# Side-chain preferences of a minibinder against a Sphingomonas PqqD family protein

## The target surface

The binder covers a surface of the Sphingomonas PqqD family protein made of β-strands, their connecting loops and the adjoining helices. One strand offers an exposed backbone edge, with nonpolar patches and acidic side chains nearby. All structures and binding outcomes described here are predicted by computation, and none comes from an experiment.

Target sequence: MTAAVPPSIDDQTVIARNSGMIDAEIGGELVGLHLESGNCYGFNPTATRIWALIEQPTSFGDLCTALTAAFEVDDVTCRQDVALLINELNREGLITLNPA

Starting design, a minibinder of 79 residues: MLREFEKFLKKILRKKSEREGWPAVKYTYEELIEEVAKEFGVSEEEVINYLKERSDYKNDPREFFIVLFEFFKEMMKKQ

Folding the sequences together gives this model.
């Protein structure tokens, strides 16, 4: 059991969308309007897939497993990149992080 | 017209994304005002005045997006 992810995220951490995003996908990339902040967000294909995978509350471990399978990428690199993005989305108020 | 607004948002987000290499990029409401003004060749003040006359946009982001979209639609008609 390694602590390669940020201290607030482990495999049991549940990631869920906050309400208030109106979005549309164009060409595999999401454009979102965040109704609480007035900010507009654009997601590349990877971030768009992550957003789709957390339509329902999803653990970090399950999210990473799905992404590793879908993109055939190194598990360690995937987990590091996903954790960085998840922390950014949390900082922006777009998601919540809850213990299992 | 909603589709045209979505295409505009996609365009400005892609432009920013190309420079940053980040999987997600953000435009604040101030930056959106600037980009809308640039798109139609008007001053930011004109967009701000339109928003102020029709909304409490700084305190109500839903009104901000609704009224900004209304402004966008009106400017598209003038083209």
């Amino acid at each position: 059991m390694t602590a390669a992810v940020p201290p607030s995220i482990d495999d049991q951490t549940v990631i869920a969308r906050n309400s208030g995003m109106i979005d549309a996908e164009i060409g595999g990339e999401l454009v979102g309007l965040h109704l609480e902040s007035g900010n507009c967000y654009g997601f590349n294909p990877t971030a768009t897939r992550i957003w789709a995978l957390i339509e329902q509350p999803t653990s970090f471990g399950d999210l990473c497993t799905a992404l590793t399978a879908a993109f055939e990428v190194d598990d360690v690199t995937c987990r590091q990149d996903v954790a960085l993005l998840i922390n950014e989305l949390n900082r922006e108020g777009l998601i919540t992080l809850n213990p299992a | 017209m909603l589709r045209e607004f979505e295409k505009f948002l996609k365009k400005i987000l892609r432009k920013k994304s190309e420079r940053e290499g980040w999987p997600a990029v953000k435009y604040t409401y101030e930056e959106l005002i600037e980009e809308v003004a640039k798109e139609f060749g008007v001053s930011e003040e004109e967009v701000i005045n339109y928003l102020k006359e029709r909304s409490d946009y700084k305190n109500d982001p839903r009104e901000f997006f609704i009224v900004l979209f209304e402004f966008f639609k009106e400017m598209m008609k003038k083209q």

In the starting model, the binder's strand and the loop before it follow that edge, with binder P23, V25 and Y27 forming backbone hydrogen bonds to target N44, G42 and C40, respectively. Binder helix 1 lies across target I26, E29 and V31, while helix 4 covers the turn from target L33 to G38. Each variant is built on and compared with the reference, meaning the best design so far, which is initially the starting design.

## The paired strand and its flanking helices

A24N alters a binder strand residue whose methyl group rests against target F43. The variant is disfavored by the calculation, and no reliable bound arrangement emerges. A likely reason is that the polar amide would have to shed water beside a nonpolar patch that offers little hydrogen bonding in return.

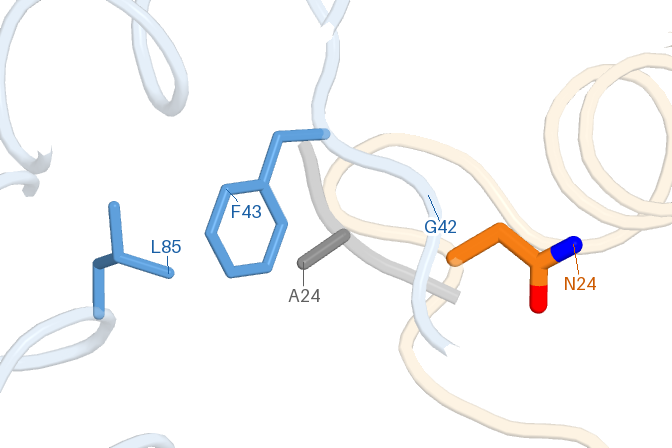
Binder edit A24N, overlaid on the reference pose, with the old side chain in gray, the new one in orange and target G42, F43 and L85 in blue. Here and below, any dashes link polar atoms that lie close in one sampled model; the description keeps to bonds found in a majority of the models.

In L32F + F64A, binder L32 of helix 2 originally contacts target C40, and binder F64 of helix 4 grazes target G38. Predicted affinity decreases. The complex is too uncertain for new contacts to be assigned. Adding a ring at one site and removing one at another may disturb the binder's own packing, but the two effects cannot be separated.

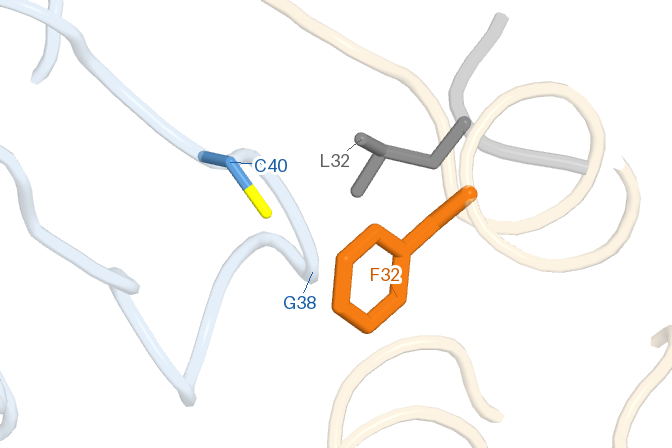
Binder edit L32F beside target G38 and C40.

Y29F removes the hydroxyl from a tyrosine in binder helix 2 that lies at the fringe of target S37, G38 and N39. The calculation disfavors the change and cannot place the binder with confidence. This position may prefer a polar group, which could interact with water or with the target's turn.

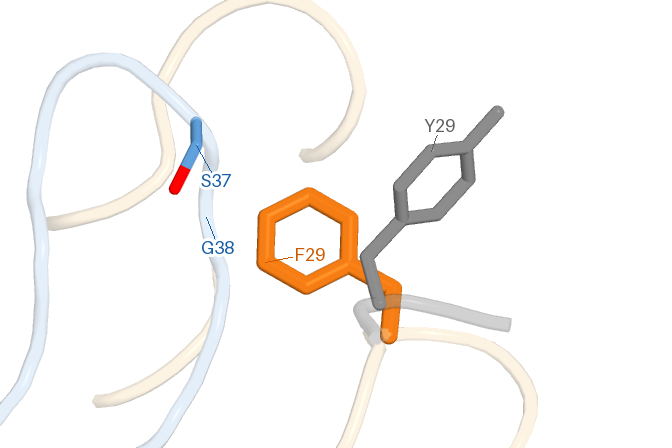
Binder edit Y29F near target S37 and G38.

L13F enlarges a leucine in binder helix 1 that sits against target V31, C40, Y41 and G42. Predicted affinity falls, and the model gives no dependable position for the ring. The leucine probably fills a shallow space that accommodates a rigid aromatic group less well.

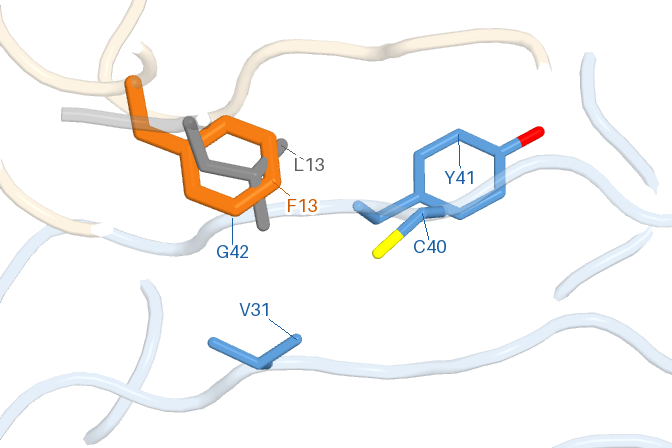
Binder edit L13F with target V31, C40, Y41 and G42.

A24Q + Y27W changes the binder strand at A24, which touches target F43, and at Y27, whose backbone pairs with target C40. This variant is strongly disfavored by the calculation and lacks a trustworthy docked structure. Glutamine may share the polarity problem proposed for asparagine, and the bulky tryptophan may add strain, although neither edit is tested alone.

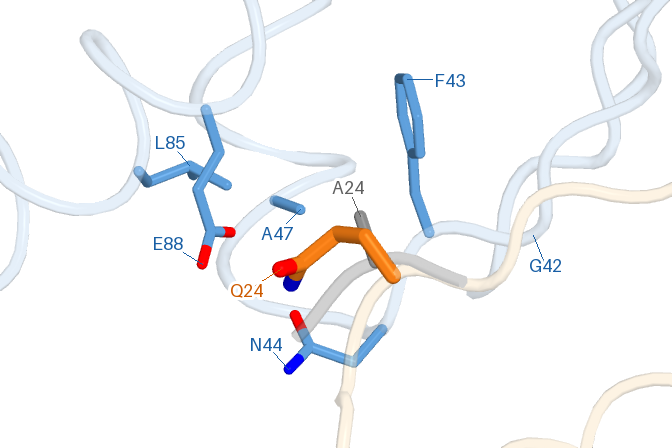
Binder edit A24Q among target G42, F43, N44, A47, L85 and E88.

F64T replaces the binder phenylalanine that makes only marginal contact with target G38. The result is a decrease in predicted affinity, with the binding geometry unresolved. So slight a contact does not explain the loss. The ring may instead support the binder's fold, and β-branched threonine is also a poor helix former.

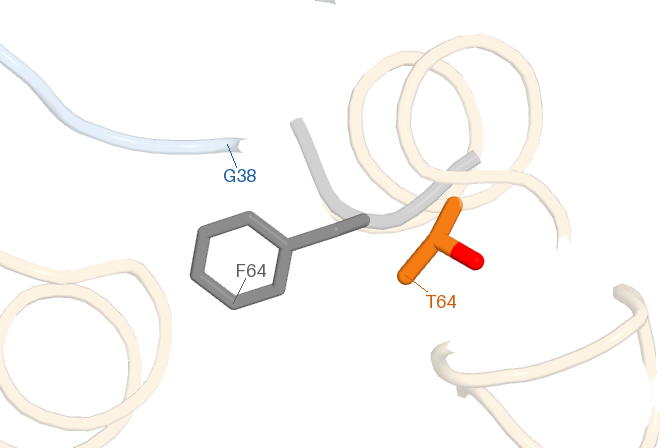
Binder edit F64T near target G38.

K26V + R62V exchanges two basic binder residues for valine. K26 lies along target N39 and Y41 and forms a salt bridge with target E92, while R62 leans on target L35. Predicted affinity drops sharply, and no credible complex is obtained. Valine has neither the reach nor the charge of the original residues, so loss of the salt bridge is a plausible contributor, though either edit could be responsible.

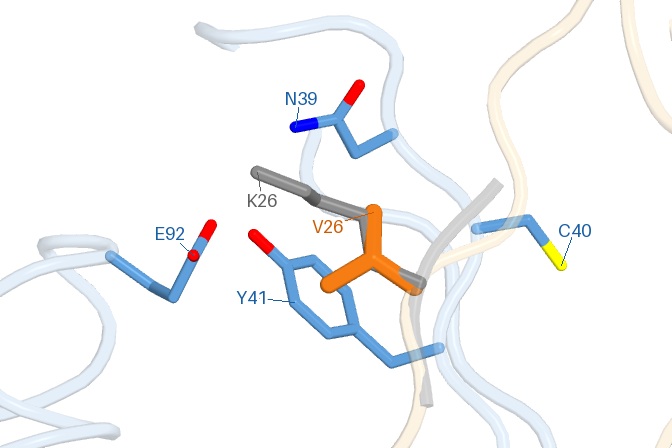
Binder edit K26V with target N39, C40, Y41 and E92.

T28L alters the loop between the binder's strand and helix 2, where threonine just brushes target G38 and N39. The calculation strongly disfavors it and leaves the binder's placement uncertain. The sparse contacts do not account for an effect this large. Threonine often caps the start of a helix through its hydroxyl, a role that leucine could not take over.

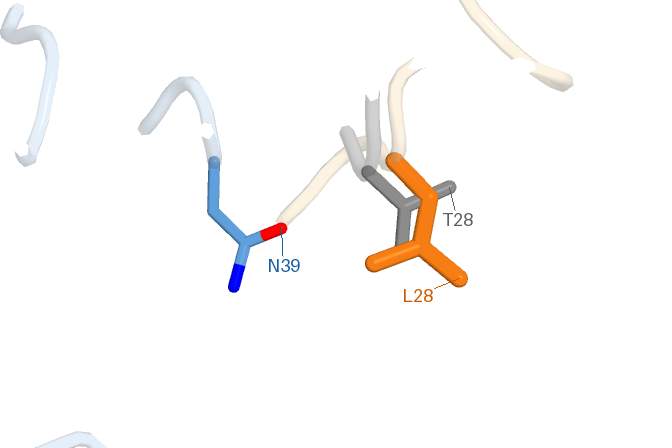
Binder edit T28L next to target N39.

Y29Q puts glutamine in place of the binder tyrosine that skims target S37, G38 and N39. Predicted affinity increases greatly, and this variant becomes the reference. Binder Q29 settles against target G38. Taken with Y29F, the result suggests that a slimmer, flexible, polar side chain suits this turn better than an aromatic ring.

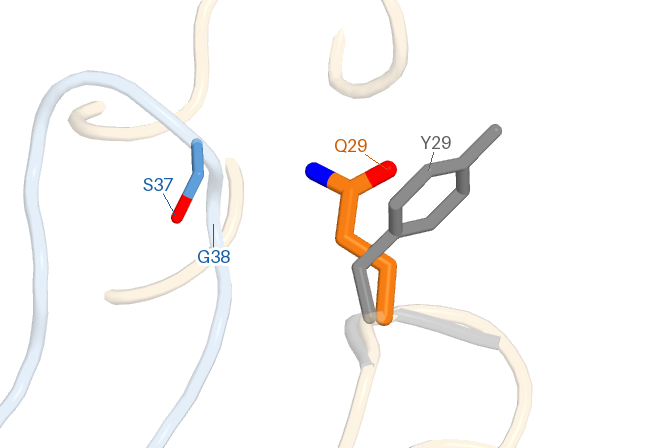
Binder edit Y29Q near target S37 and G38.

## Helix 1 and the face of the sheet

L13K, made on the reference carrying Y29Q, introduces a charge where the binder leucine meets target V31, C40, Y41 and G42. The variant is heavily disfavored by the calculation, and its contacts cannot be read reliably. The probable cost is burial of an ammonium group against a largely nonpolar surface.

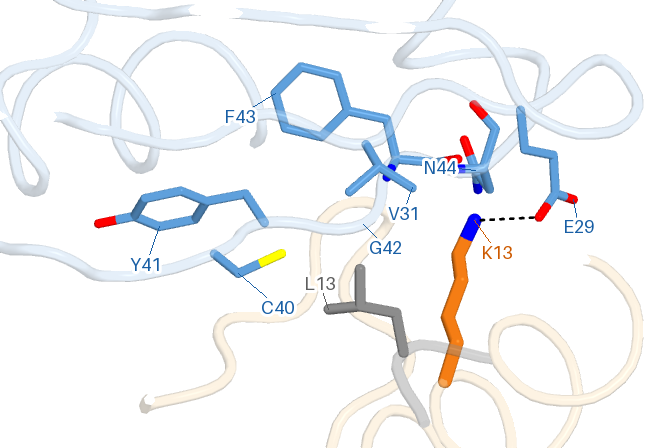
Binder edit L13K among target E29, V31, C40, Y41, G42, F43 and N44.

L13F is examined again, now alongside Q29, replacing the same leucine over target V31, C40, Y41 and G42. Predicted affinity decreases. This time the complex is defined, and the ring reaches the same target residues as leucine. However, binder L9 loses contact with target V31 and C40, and binder K10 loses its hydrogen bond to the backbone of target I26. The larger side chain appears to prop helix 1 away from the sheet, keeping its own contacts at its neighbors' expense.

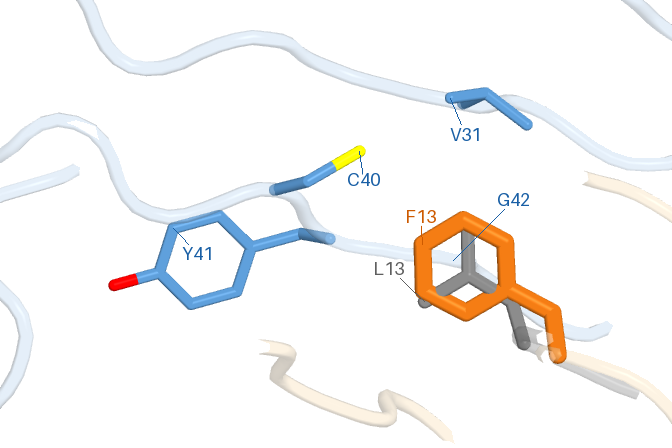
Binder edit L13F shown against target V31, C40, Y41 and G42.

R14K swaps one positive residue for another where binder helix 1 forms a salt bridge with target E29. Predicted affinity is essentially unchanged, and the reference keeps arginine. Lysine makes the same salt bridge, which suggests that the charge matters more here than the shape of the group carrying it.

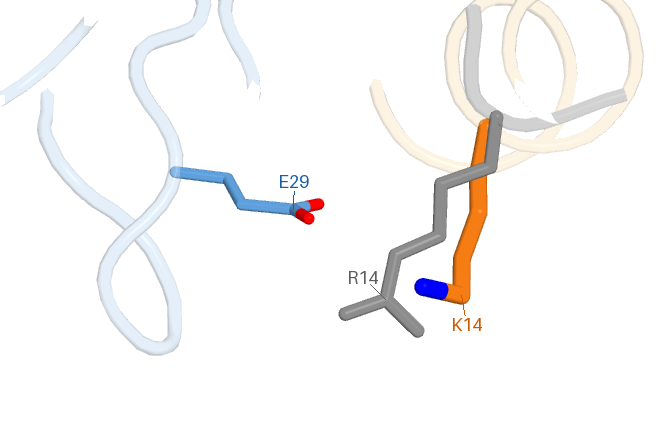
Binder edit R14K opposite target E29.

## Helix 4 and the target's turn

F65W enlarges the binder ring that lies on target L33, L35 and G38. The calculation disfavors the variant. Tryptophan retains target L33 and G38 and reaches N39 and C40, but gives up L35. A wider footprint is not necessarily a better one, and here the indole may be trading a useful hydrophobic contact for a poorer fit near polar groups.

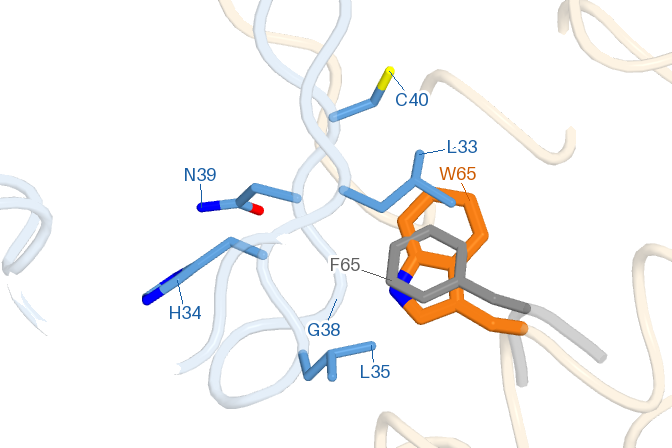
Binder edit F65W with target L33, H34, L35, G38, N39 and C40.

K10R + F65L involves both helix 1 and helix 4. In the reference, binder K10 touches target I26 and V31 and donates a hydrogen bond to the I26 backbone, while binder F65 covers target L33, L35 and G38. Predicted affinity declines. Both new residues keep their predecessors' partners, yet binder Q29 and P61 each lose contact with target G38. The binder may sit less snugly around the turn, though the effect cannot be assigned to either edit.

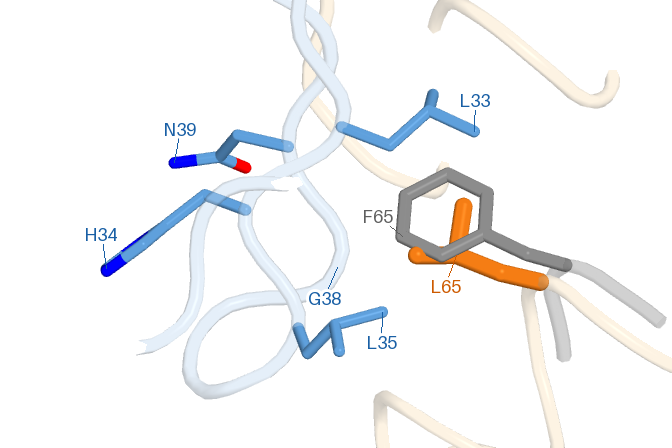
Binder edit F65L with target L33, H34, L35, G38 and N39.

## The two sides of the paired strand

A24V adds nonpolar bulk to the binder alanine facing target F43. The variant is favored by the calculation, so the reference now carries A24V + Y29Q. Valine keeps the contact with target F43 and extends to L85 and L89 on a target helix, and binder P23 also meets target L85. Valine is well suited to strands, and the contrast with asparagine suggests that this patch rewards added volume when it is hydrophobic.

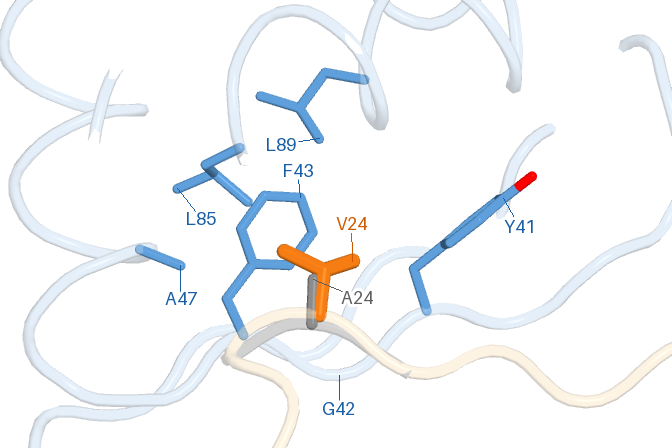
Binder edit A24V among target Y41, G42, F43, A47, L85 and L89.

K26H + F65L replaces the binder lysine that contacts target N39 and Y41 and pairs with E92, together with the phenylalanine over target L33, L35 and G38. A large decrease in predicted affinity follows. Histidine stays against target N39 and Y41 but makes no salt bridge, and leucine touches only target L33. Elsewhere, binder Q29 leaves target G38, while binder K10 gains contact with target E29. The missing charge pair and thinner coverage of the turn are both plausible causes, consistent with the earlier combined edits at these positions.

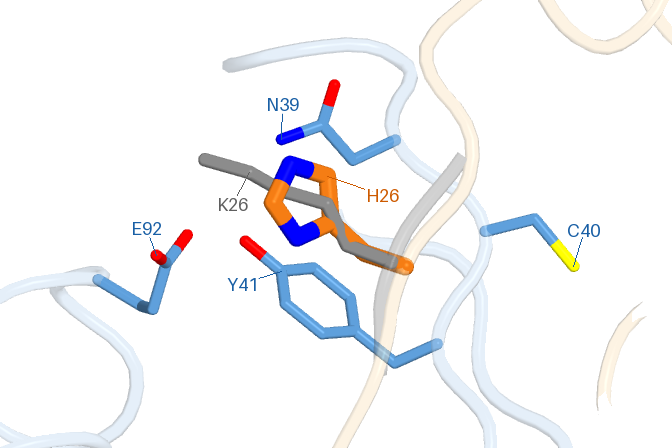
Binder edit K26H with target N39, C40, Y41 and E92.

E6F + Y27L changes a glutamate in binder helix 1 that touches target I26, and the strand tyrosine whose backbone bonds to target C40. Predicted affinity increases, and both edits enter the reference. Binder F6 lies against target D23, A24, V31 and L33, and L27 preserves the backbone bond. Binder K10 gains contact with target E29 and V31, and binder R14 fits more closely against E29. In exchange, binder V24 loses target L85 and L89, and binder P61 loses target L35. The ring may help by covering nonpolar surface and removing a negative charge near acidic target residues, but the gain belongs to the pair of edits.

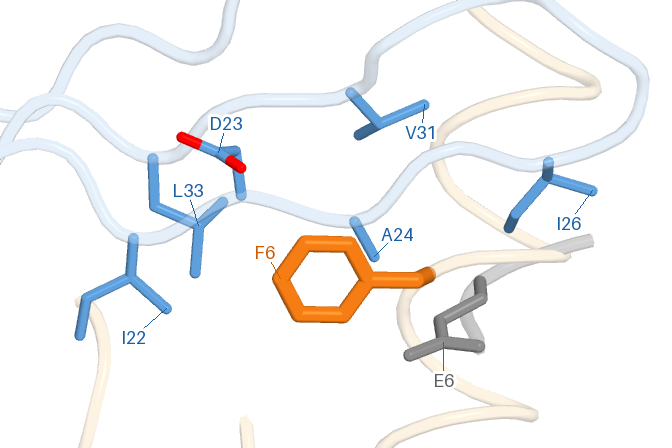
Binder edit E6F among target I22, D23, A24, I26, V31 and L33.

## The interface as a whole

The best design of the series carries E6F + A24V + Y27L + Y29Q, and its predicted affinity is far higher than that of the starting design. Its interface is modelled with confidence.

Final sequence: MLREFFKFLKKILRKKSEREGWPVVKLTQEELIEEVAKEFGVSEEEVINYLKERSDYKNDPREFFIVLFEFFKEMMKKQ

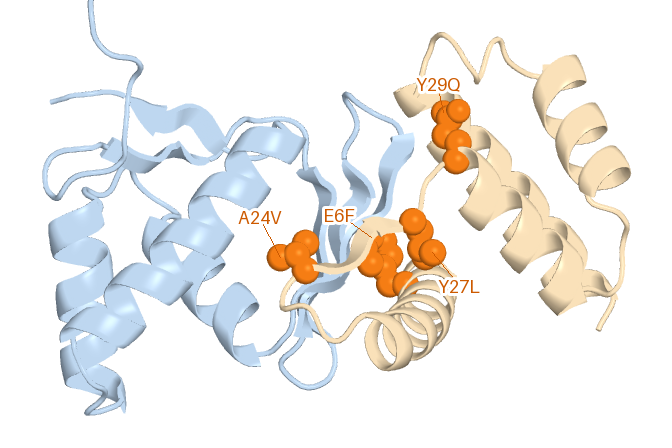
The whole final complex, with the target in pale blue, the binder in pale orange and side chains that differ from the starting design as orange spheres.

The predictions favor a binder whose backbone at positions 23, 25 and 27 pairs with target N44, G42 and C40, flanked by closely fitted nonpolar side chains. These are leucine at binder position 13 over target V31 and G42, valine at 24 against target F43, and phenylalanine at 65 over target L33 and L35. Phenylalanine at 6 and leucine at 27 are favored together.

Around this core, the favored designs place glutamine at binder position 29 beside target G38, arginine or lysine at 14 opposite target E29, and lysine at 26 reaching target E92, although the evidence for position 26 comes only from combined edits. The predictions argue against a charge or an aromatic ring at binder position 13, a polar amide at 24, an aromatic ring at 29 and tryptophan at 65. They also favor retaining binder T28 and F64, which make little contact with the target but may hold the binding surface in shape.